Designing a small helical binder for a Thermus HEPN domain protein

The site considered here, on a HEPN domain-containing protein from Thermus, poses a problem of mixed chemistry. Prolines and other nonpolar side chains lie among acidic and basic ones, across both helices and loops. A binder has to cover the nonpolar surface while leaving each polar group either a partner or access to water.

The target sequence is: MPREATDPLAWLVRAKSSLARARAGRISPEVLWEEPCFDAQQAAEKALKALLVALGIPFPKTHDLERLLELIRPRIPVPLELEALVRLNPFAVASRYPGDLPEATEEDWREALALAERAVAWVEEVLKSSRG

The starting binder, 67 residues long, is: QLLSVSSAAALLFYLAMSGDAKEKDIRTAVLSLKEKATEEKFYKYVDMAYKYFPEDQKKIVLKYANQ

Structure prediction before any mutation:
Amino acid sequence: MPREATDPLAWLVRAKSSLARARAGRISPEVLWEEPCFDAQQAAEKALKALLVALGIPFPKTHDLERLLELIRPRIPVPLELEALVRLNPFAVASRYPGDLPEATEEDWREALALAERAVAWVEEVLKSSRG
Amino acid sequence: QLLSVSSAAALLFYLAMSGDAKEKDIRTAVLSLKEKATEEKFYKYVDMAYKYFPEDQKKIVLKYANQ
């Protein structure tokens, strides 16, 4: 079993990697806004998983950020602004099924990135304060 | 806190497929579409997603669609 699956800091490194990709936005005109939005969802997901590992809480293989937050809430308070993380869940679906949905926009990206930034920052703060 | 048409439609469909959506999130998605989408697109997306909601949640969708 890889050591990083049980190491909160390894998850956090991966979260920050995804966040960096999300910050880059559309790196060329051919990139759709849904791509950096997916990266934002991945950053938040990995950050929440880092926290769950640190808390010793098992979690299913899921992209559902609300499910991950439900596991966290009994142990530590979740900041109010992160209650909106569920809005990122659709970006984890590789296809935009049903296929007639409108494309993600620059504004969608800005909102997704802001939420991901807050999620990663919050988890970092919690992990630092739990030294012990 | 209204979502764009794109985000609201995506969220509404995701919530329909999840089976355990919270009422507040259904409300946000439906009302965002009602405010920002054309009437034609609003009904298209709501009708498409409605079919996938569990029966107990279909009433919630209609509640906000009819406001």
């Amino acid at each position: 079993m890889p050591r990083e699956a049980t190491d909160p800091l390894a998850w956090l490194v991966r979260a920050k990697s995804s966040l960096a990709r999300a910050r880059a936005g559309r790196i060329s005109p051919e990139v759709l806004w849904e791509e950096p939005c997916f990266d934002a969802q991945q950053a938040a997901e990995k950050a929440l998983k880092a926290l769950l590992v640190a808390l010793g809480i098992p979690f299913p293989k899921t992209h559902d950020l609300e499910r991950l937050l439900e596991l966290i809430r009994p142990r530590i308070p979740v900041p109010l602004e992160l209650e909106a993380l569920v809005r990122l869940n659709p970006f984890a679906v590789a296809s935009r099924y049903p296929g007639d949905l409108p494309e993600a926009t620059e504004e969608d990206w800005r909102e997704a990135l802001a939420l991901a930034e807050r999620a990663v920052a919050w988890v970092e703060e919690v992990l630092k304060s739990s030294r012990g | 806190q209204l979502l764009s048409v794109s985000s609201a439609a995506a969220l509404l469909f995701y919530l329909a497929m999840s089976g355990d959506a919270k009422e507040k999130d259904i409300r946000t998605a439906v009302l965002s579409l009602k405010e920002k989408a054309t009437e034609e697109k609003f009904y298209k997306y709501v009708d498409m997603a409605y079919k996938y909601f569990p029966e107990d949640q279909k009433k919630i969708v209609l509640k906000y669609a009819n406001q």

Every structure and outcome described here is computed, and none has been confirmed by experiment.

At the start, the binder's first helix makes most of the contacts. Binder A10 and L11 rest on target P90, A9 on target P102, F13 on target Y97 and P98, and Y14 on target N89, P90 and V93. Binder S4, S6 and S7 hydrogen bond to target D108. From the third helix, binder K44, Y45 and M48 reach the target loop between P98 and P102. Each design is made from, and compared with, the best so far, which we call the incumbent.

We begin with S6W and Y14V, both in the first helix. The predicted effect on affinity is strongly detrimental. Binder S6 had touched target P102 and hydrogen bonded to D108, while Y14 had combined its packing with a hydrogen bond to target N89. The new binder cannot be placed reliably, and either change could be responsible.

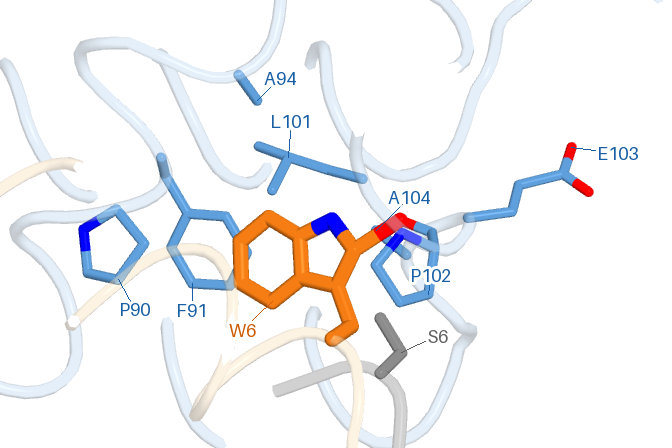
S6W is shown near target P90, F91 and P102, with the old side chain gray, the new one orange and target residues blue. Dashes in these pictures mark polar contacts in a single prediction; the description keeps to bonds found in a majority of the models.

With A10F in place, in the same helix, the binder is expected to bind far worse. Alanine had rested against target P90, and with phenylalanine no dependable complex emerges. A rigid aromatic ring may simply not fit this space.

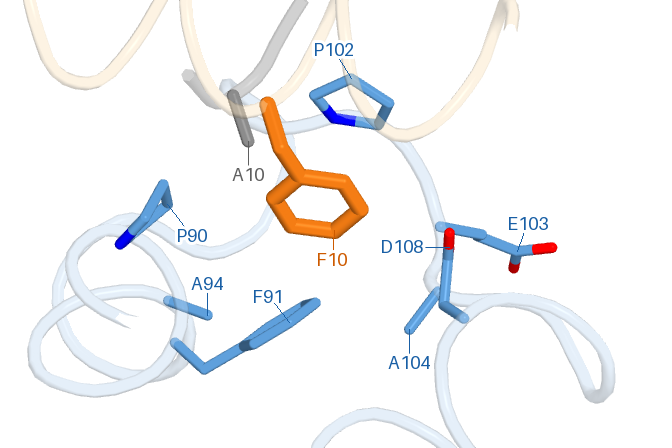
A10F is shown with target P90, F91 and P102.

If we introduce A9Y, one position earlier, the prediction is looser binding. The alanine methyl group had met target P102, whereas the tyrosine design has no trustworthy placement. Crowding against that loop is a plausible cause.

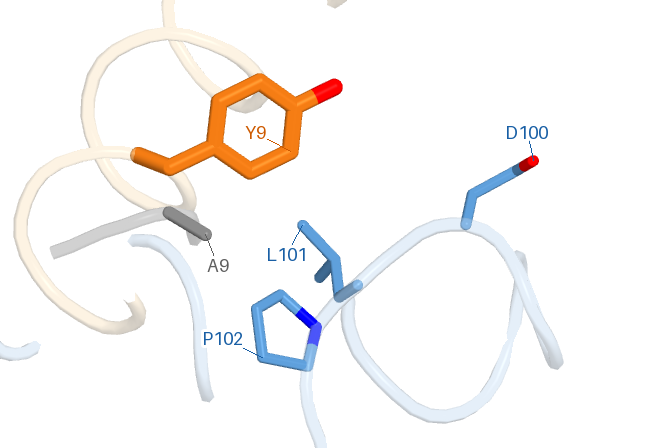
A9Y appears beside target D100, L101 and P102.

The binder bearing S4A and Y52R is predicted to stick to the target worse than the incumbent. Alanine removes the hydroxyl by which binder S4, in the opening loop, bonded to target D108. Binder Y52, in the third helix, had no persistent contact. The lost hydroxyl is a natural suspect, but the new arrangement is uncertain and neither change is tested alone.

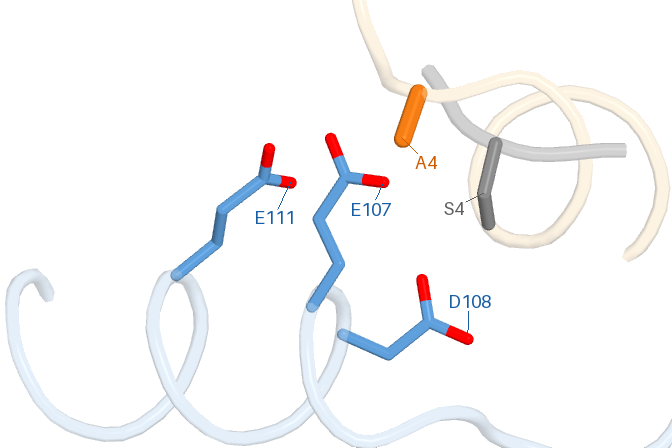
S4A is drawn with target E107, D108 and E111.

With A10L in place, the modelled binder engages the target better than the incumbent does. Leucine keeps the contact with target P90 and extends to Y97 and L101, and binder Q1 gains a backbone hydrogen bond to target R87. There is evidently room for more than alanine, and a flexible aliphatic chain probably fills it in a way that phenylalanine cannot. A10L is carried forward.

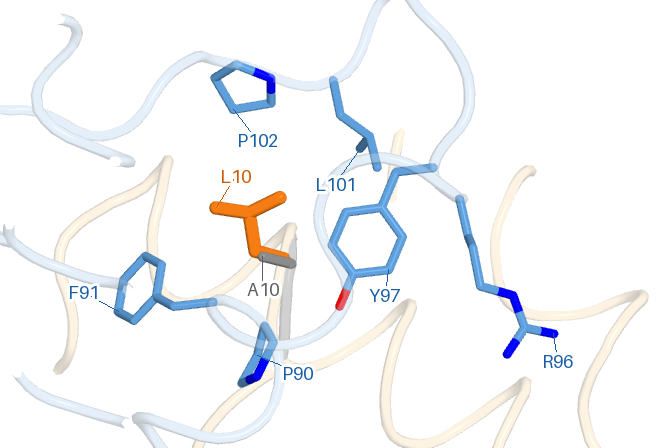
A10L is shown among target P90, Y97 and L101.

The binder with S7G is predicted to outbind the incumbent by a wide margin. This first-helix serine had hydrogen bonded to target D108, which glycine only grazes. Binder L11 now reaches target V86 and binder M48 reaches L101, while the salt bridge from binder K44 to target D100 disappears. Removing the side chain may let the helix settle more favorably, which would be worth more than the bond given up. S7G joins A10L in the incumbent.

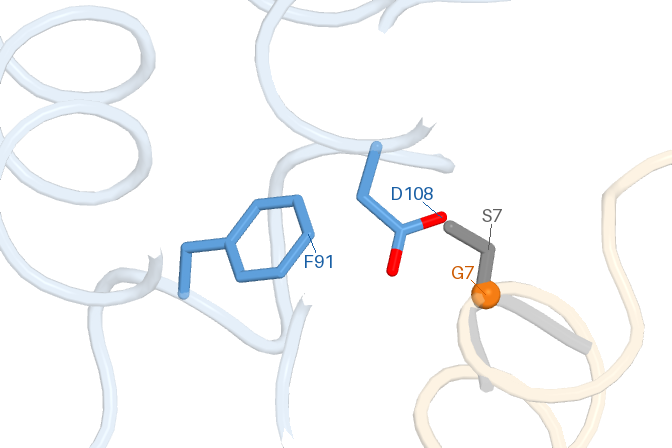
S7G appears with target F91 and D108.

For Y14K, the computed effect on affinity is severely detrimental. The tyrosine had lain across target N89, P90 and V93, and the lysine design finds no reliable seat. A slender, charged side chain is probably a poor substitute for a broad ring on this patch.

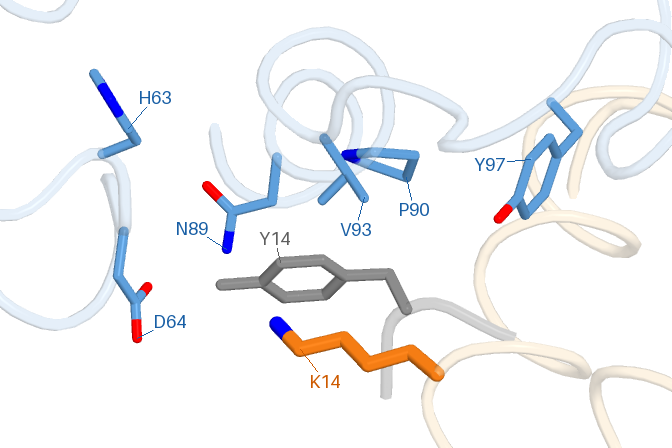
Y14K is drawn near target N89, P90 and V93.

With M48R in the third helix, the binder is expected to bind much worse. Methionine had nestled against target P98 and L101, but arginine merely brushes G99 and D100. Binder L11 and D25 also lose target V86, and binder F13 loses Y97. Putting a charge into this nonpolar contact appears to unsettle the wider interface.

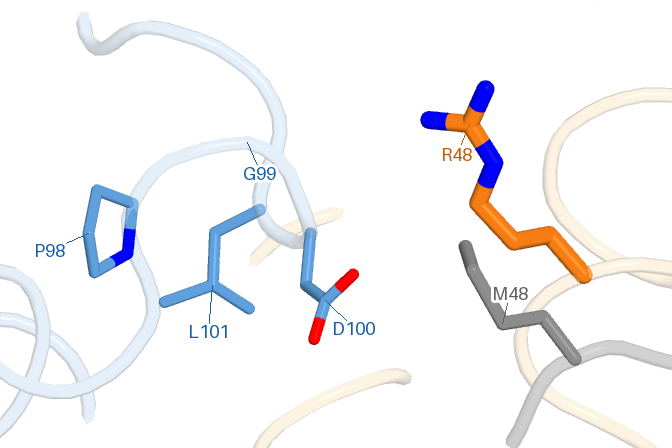
M48R is shown beside target P98, G99, D100 and L101.

If we introduce F13G, K36D and Y45K, we see far looser predicted binding. Binder F13 had covered target Y97, P98 and L101, and binder Y45 had covered L101 and P102. Binder K36, in the second helix, had scarcely reached target E107. No credible complex results. Losing both rings is a reasonable explanation, although the changes cannot be separated.

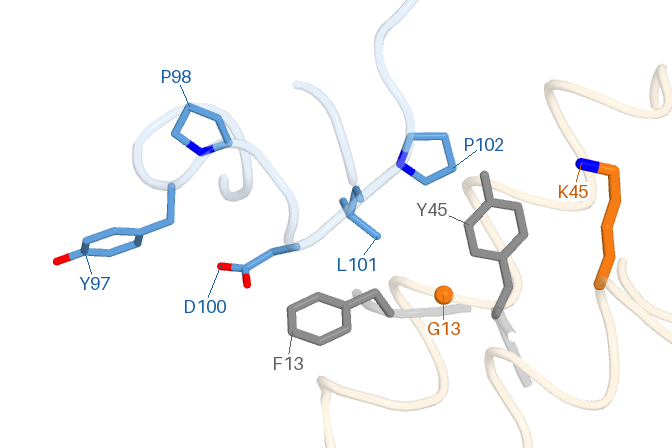
F13G and Y45K appear with target Y97, P98, L101 and P102.

The binder bearing L11Y, F13A and E35K is computed to stick far worse than the incumbent. Tyrosine keeps the leucine's contacts with target V86 and P90 and adds R87, while binder position 35 has no lasting contact in either form. Alanine hardly reaches target Y97 and L101, and binder L10 and K22 lose their packing against target P90 and E66, respectively. The contacts point toward F13A without proving it responsible.

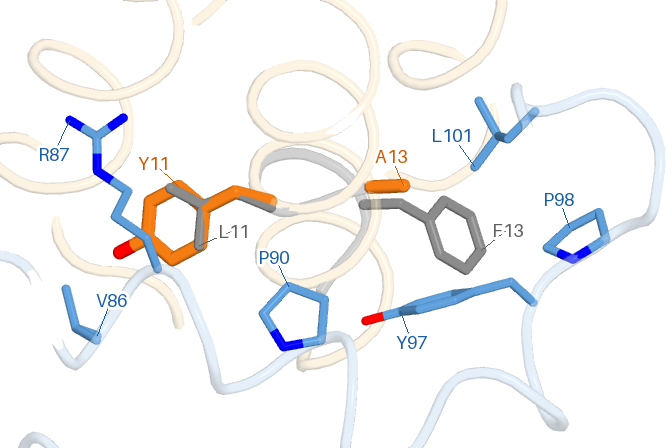
L11Y and F13A are drawn with target V86, R87, P90, Y97 and L101.

With D25F and Y45F in place, predicted engagement of the target is much poorer than with the incumbent. Binder D25, in the second helix, had touched target V86, and binder Y45 had lain on L101 and P102. One change adds bulk and the other removes a hydroxyl, but without a reliable structure the contacts cannot say which matters.

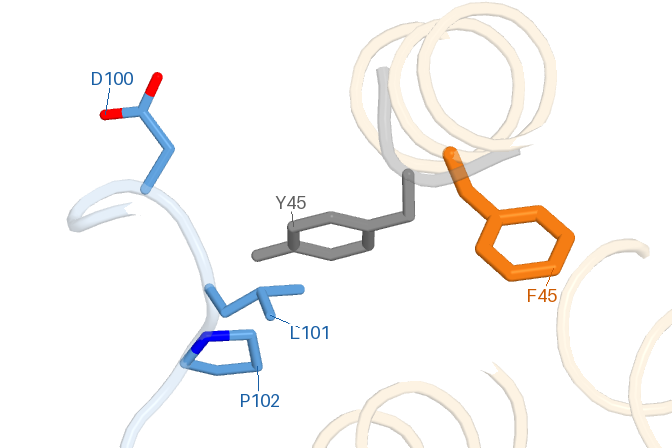
Y45F is laid onto the earlier design's pose, beside target D100, L101 and P102.

The binder with S4K and M48V is predicted to underperform the incumbent badly, and its position on the target is unresolved. Lysine replaces the serine that bonded to target D108, and valine may be too short to reach target P98 and L101 as methionine did. Either could account for the result.

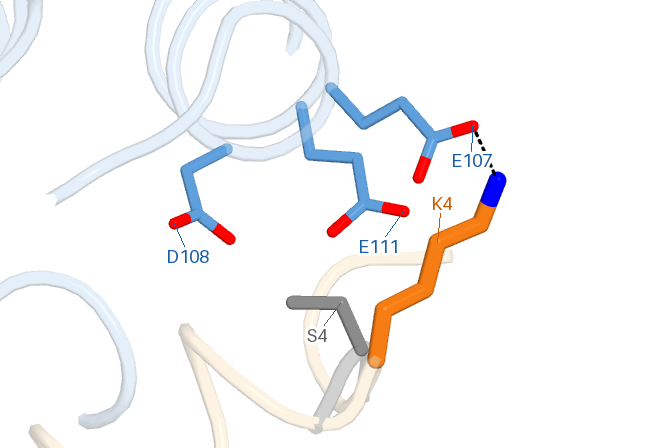
S4K is shown near target E107, D108 and E111.

For L11I, in the first helix, the predicted effect on affinity is sharply detrimental. Leucine had packed against target V86 and P90, yet its isomer yields no convincing complex. Isoleucine branches next to the backbone, which may suit both the helix and the local fit less well. Equal size and similar hydrophobicity do not make residues interchangeable.

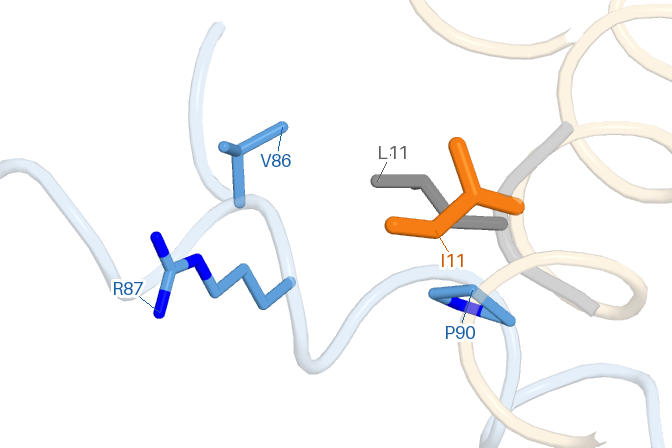
L11I appears with target V86, R87 and P90.

With Q1Y, A9I and L11F in place, the binder is expected to bind about the same. Binder position 1 keeps its backbone bond to target R87, isoleucine stays on target P102, and phenylalanine adds R87 to the leucine's contacts. Binder G7 gains a backbone bond to target D108, but binder L10, F13 and D25 lose target P90, Y97 and V86, respectively. Gains and losses may cancel, and the incumbent stands.

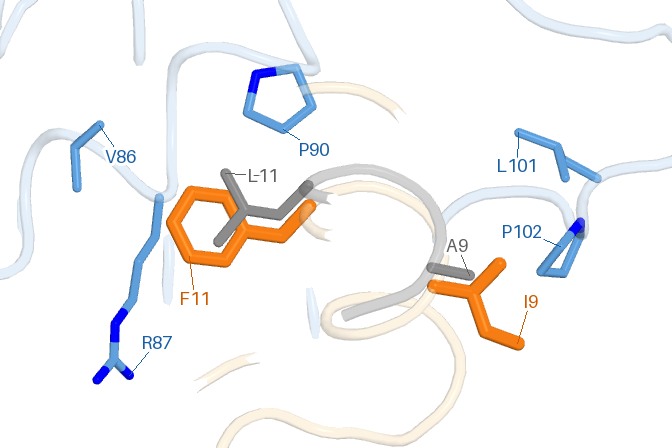
L11F and A9I are shown with target V86, R87, P90 and P102.

If we introduce L3M and E40K, the prediction is tighter binding. In the opening loop, methionine lies against target R87 just as leucine did, and binder G7 gains a backbone hydrogen bond to target D108. Binder position 40, in the third helix, has no stable contact before or after, though a positive charge might complement the site's acidic residues from a distance. The contacts do not reveal which change helps, and both are kept.

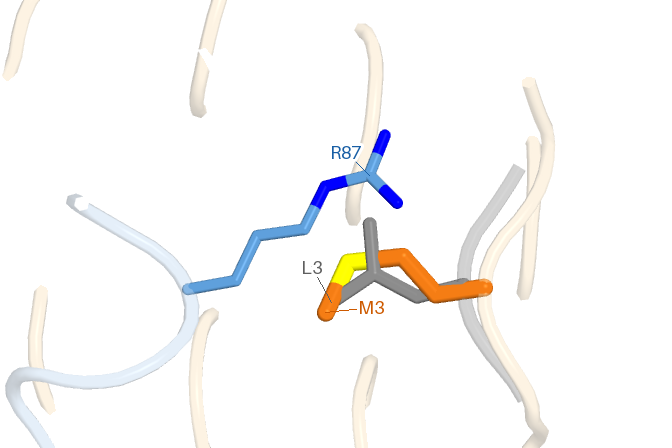
L3M is drawn beside target R87.

The binder bearing Y14T is predicted to stick far less well than the incumbent. Tyrosine had hydrogen bonded to target N89 and packed against N89, P90 and V93, whereas the threonine design cannot be positioned with confidence. A hydroxyl on a short side chain seems insufficient. Together with the lysine and valine designs, this suggests that the ring's reach and surface matter.

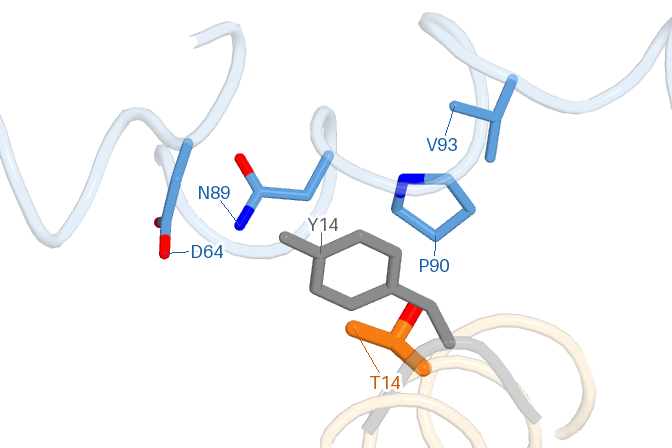
Y14T appears near target N89, P90 and V93.

With L11F alone in place, the modelled binder engages the target about as well as the incumbent. Both side chains touch target V86, R87 and P90. Binder K24 gains a salt bridge to target E83, while binder L10 loses P90. Phenylalanine, like leucine, branches farther from the backbone than isoleucine, which may explain why it is tolerated. The incumbent is unchanged.

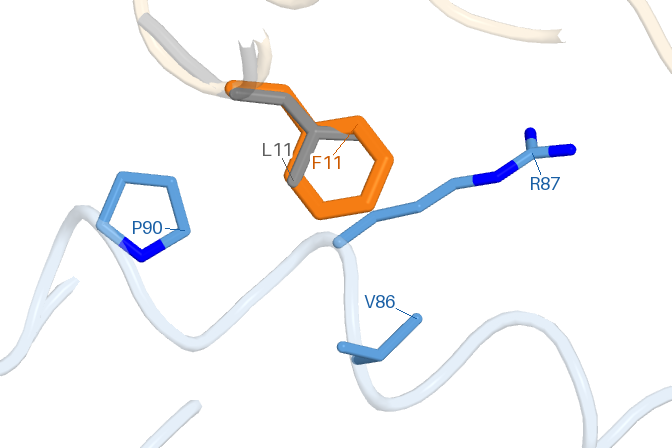
L11F is shown with target V86, R87 and P90.

The binder with L11F, F13M and M17E, all in the first helix, is predicted to outbind the incumbent. Binder M17 had no regular partner, but glutamate packs against target S95 and Y97 and hydrogen bonds to S95 and the backbone of R96 and Y97. Binder F11 keeps the leucine's contacts, and M13 retains only target L101. Elsewhere, binder S6 gains a bond to target T105 and binder Y52 meets Y97, while binder L10 loses P90 and Y97. Binder D20 also no longer sits near the like charge of target D64. A carboxylate suits a loop offering hydroxyl and amide donors, so M17E plausibly contributes, although it is never tested alone. All three changes are kept.

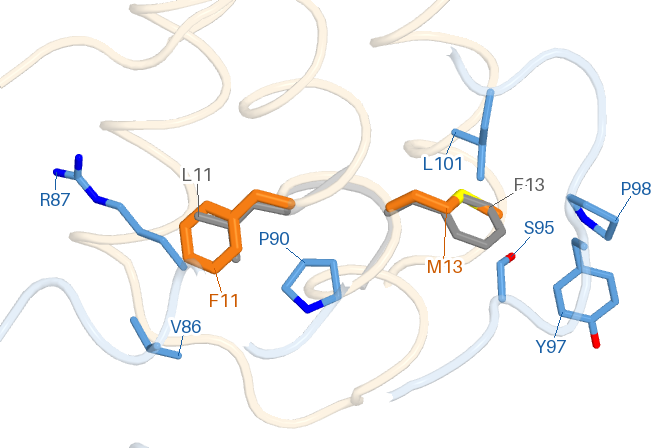
L11F and F13M are drawn with target V86, R87, P90, Y97 and L101.

This design is the best overall, and its predicted binding is far better than that of the starting binder. It carries L3M, S7G, A10L, L11F, F13M, M17E and E40K.

Its sequence is: QLMSVSGAALFLMYLAESGDAKEKDIRTAVLSLKEKATEKKFYKYVDMAYKYFPEDQKKIVLKYANQ

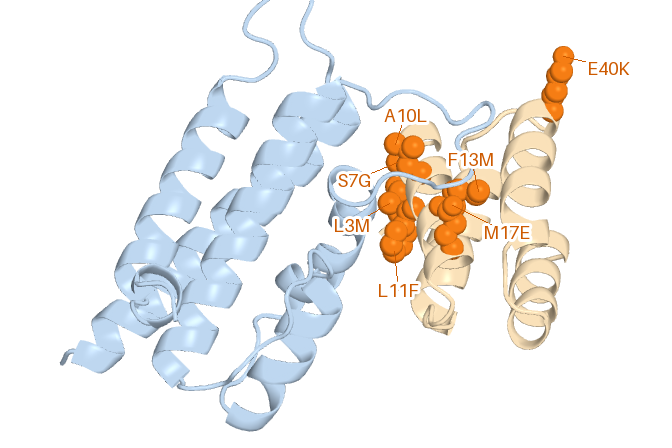
The whole final complex shows the target in pale blue and the binder in pale orange, with side chains that differ from the start as orange spheres.

The predictions favor a binder whose first helix lays a carefully shaped nonpolar face over target P90 and the loop around L101. Single changes give the firmest evidence. They support glycine at binder position 7, beside target D108, leucine at 10, leucine or phenylalanine at 11, and tyrosine at 14, across target N89, P90 and V93. In the third helix, they support methionine at 48, against target L101.

Combined changes give more tentative guidance. They favor a substantial nonpolar side chain at binder position 13, serines at 4 and 6 to bond with target D108, tyrosine at 45 over target P102, and glutamate at 17 to meet the target loop from S95 to Y97. Methionine at binder position 3 and lysine at 40 are favored as a pair.

On the binder, the predictions argue against aromatic rings at 9 and 10, isoleucine at 11, very small residues at 13, short or charged replacements at 14, and arginine at 48. What they favor at this site is nonpolar packing of the proper shape, bordered by hydrogen bonds to the target's side chains and backbone.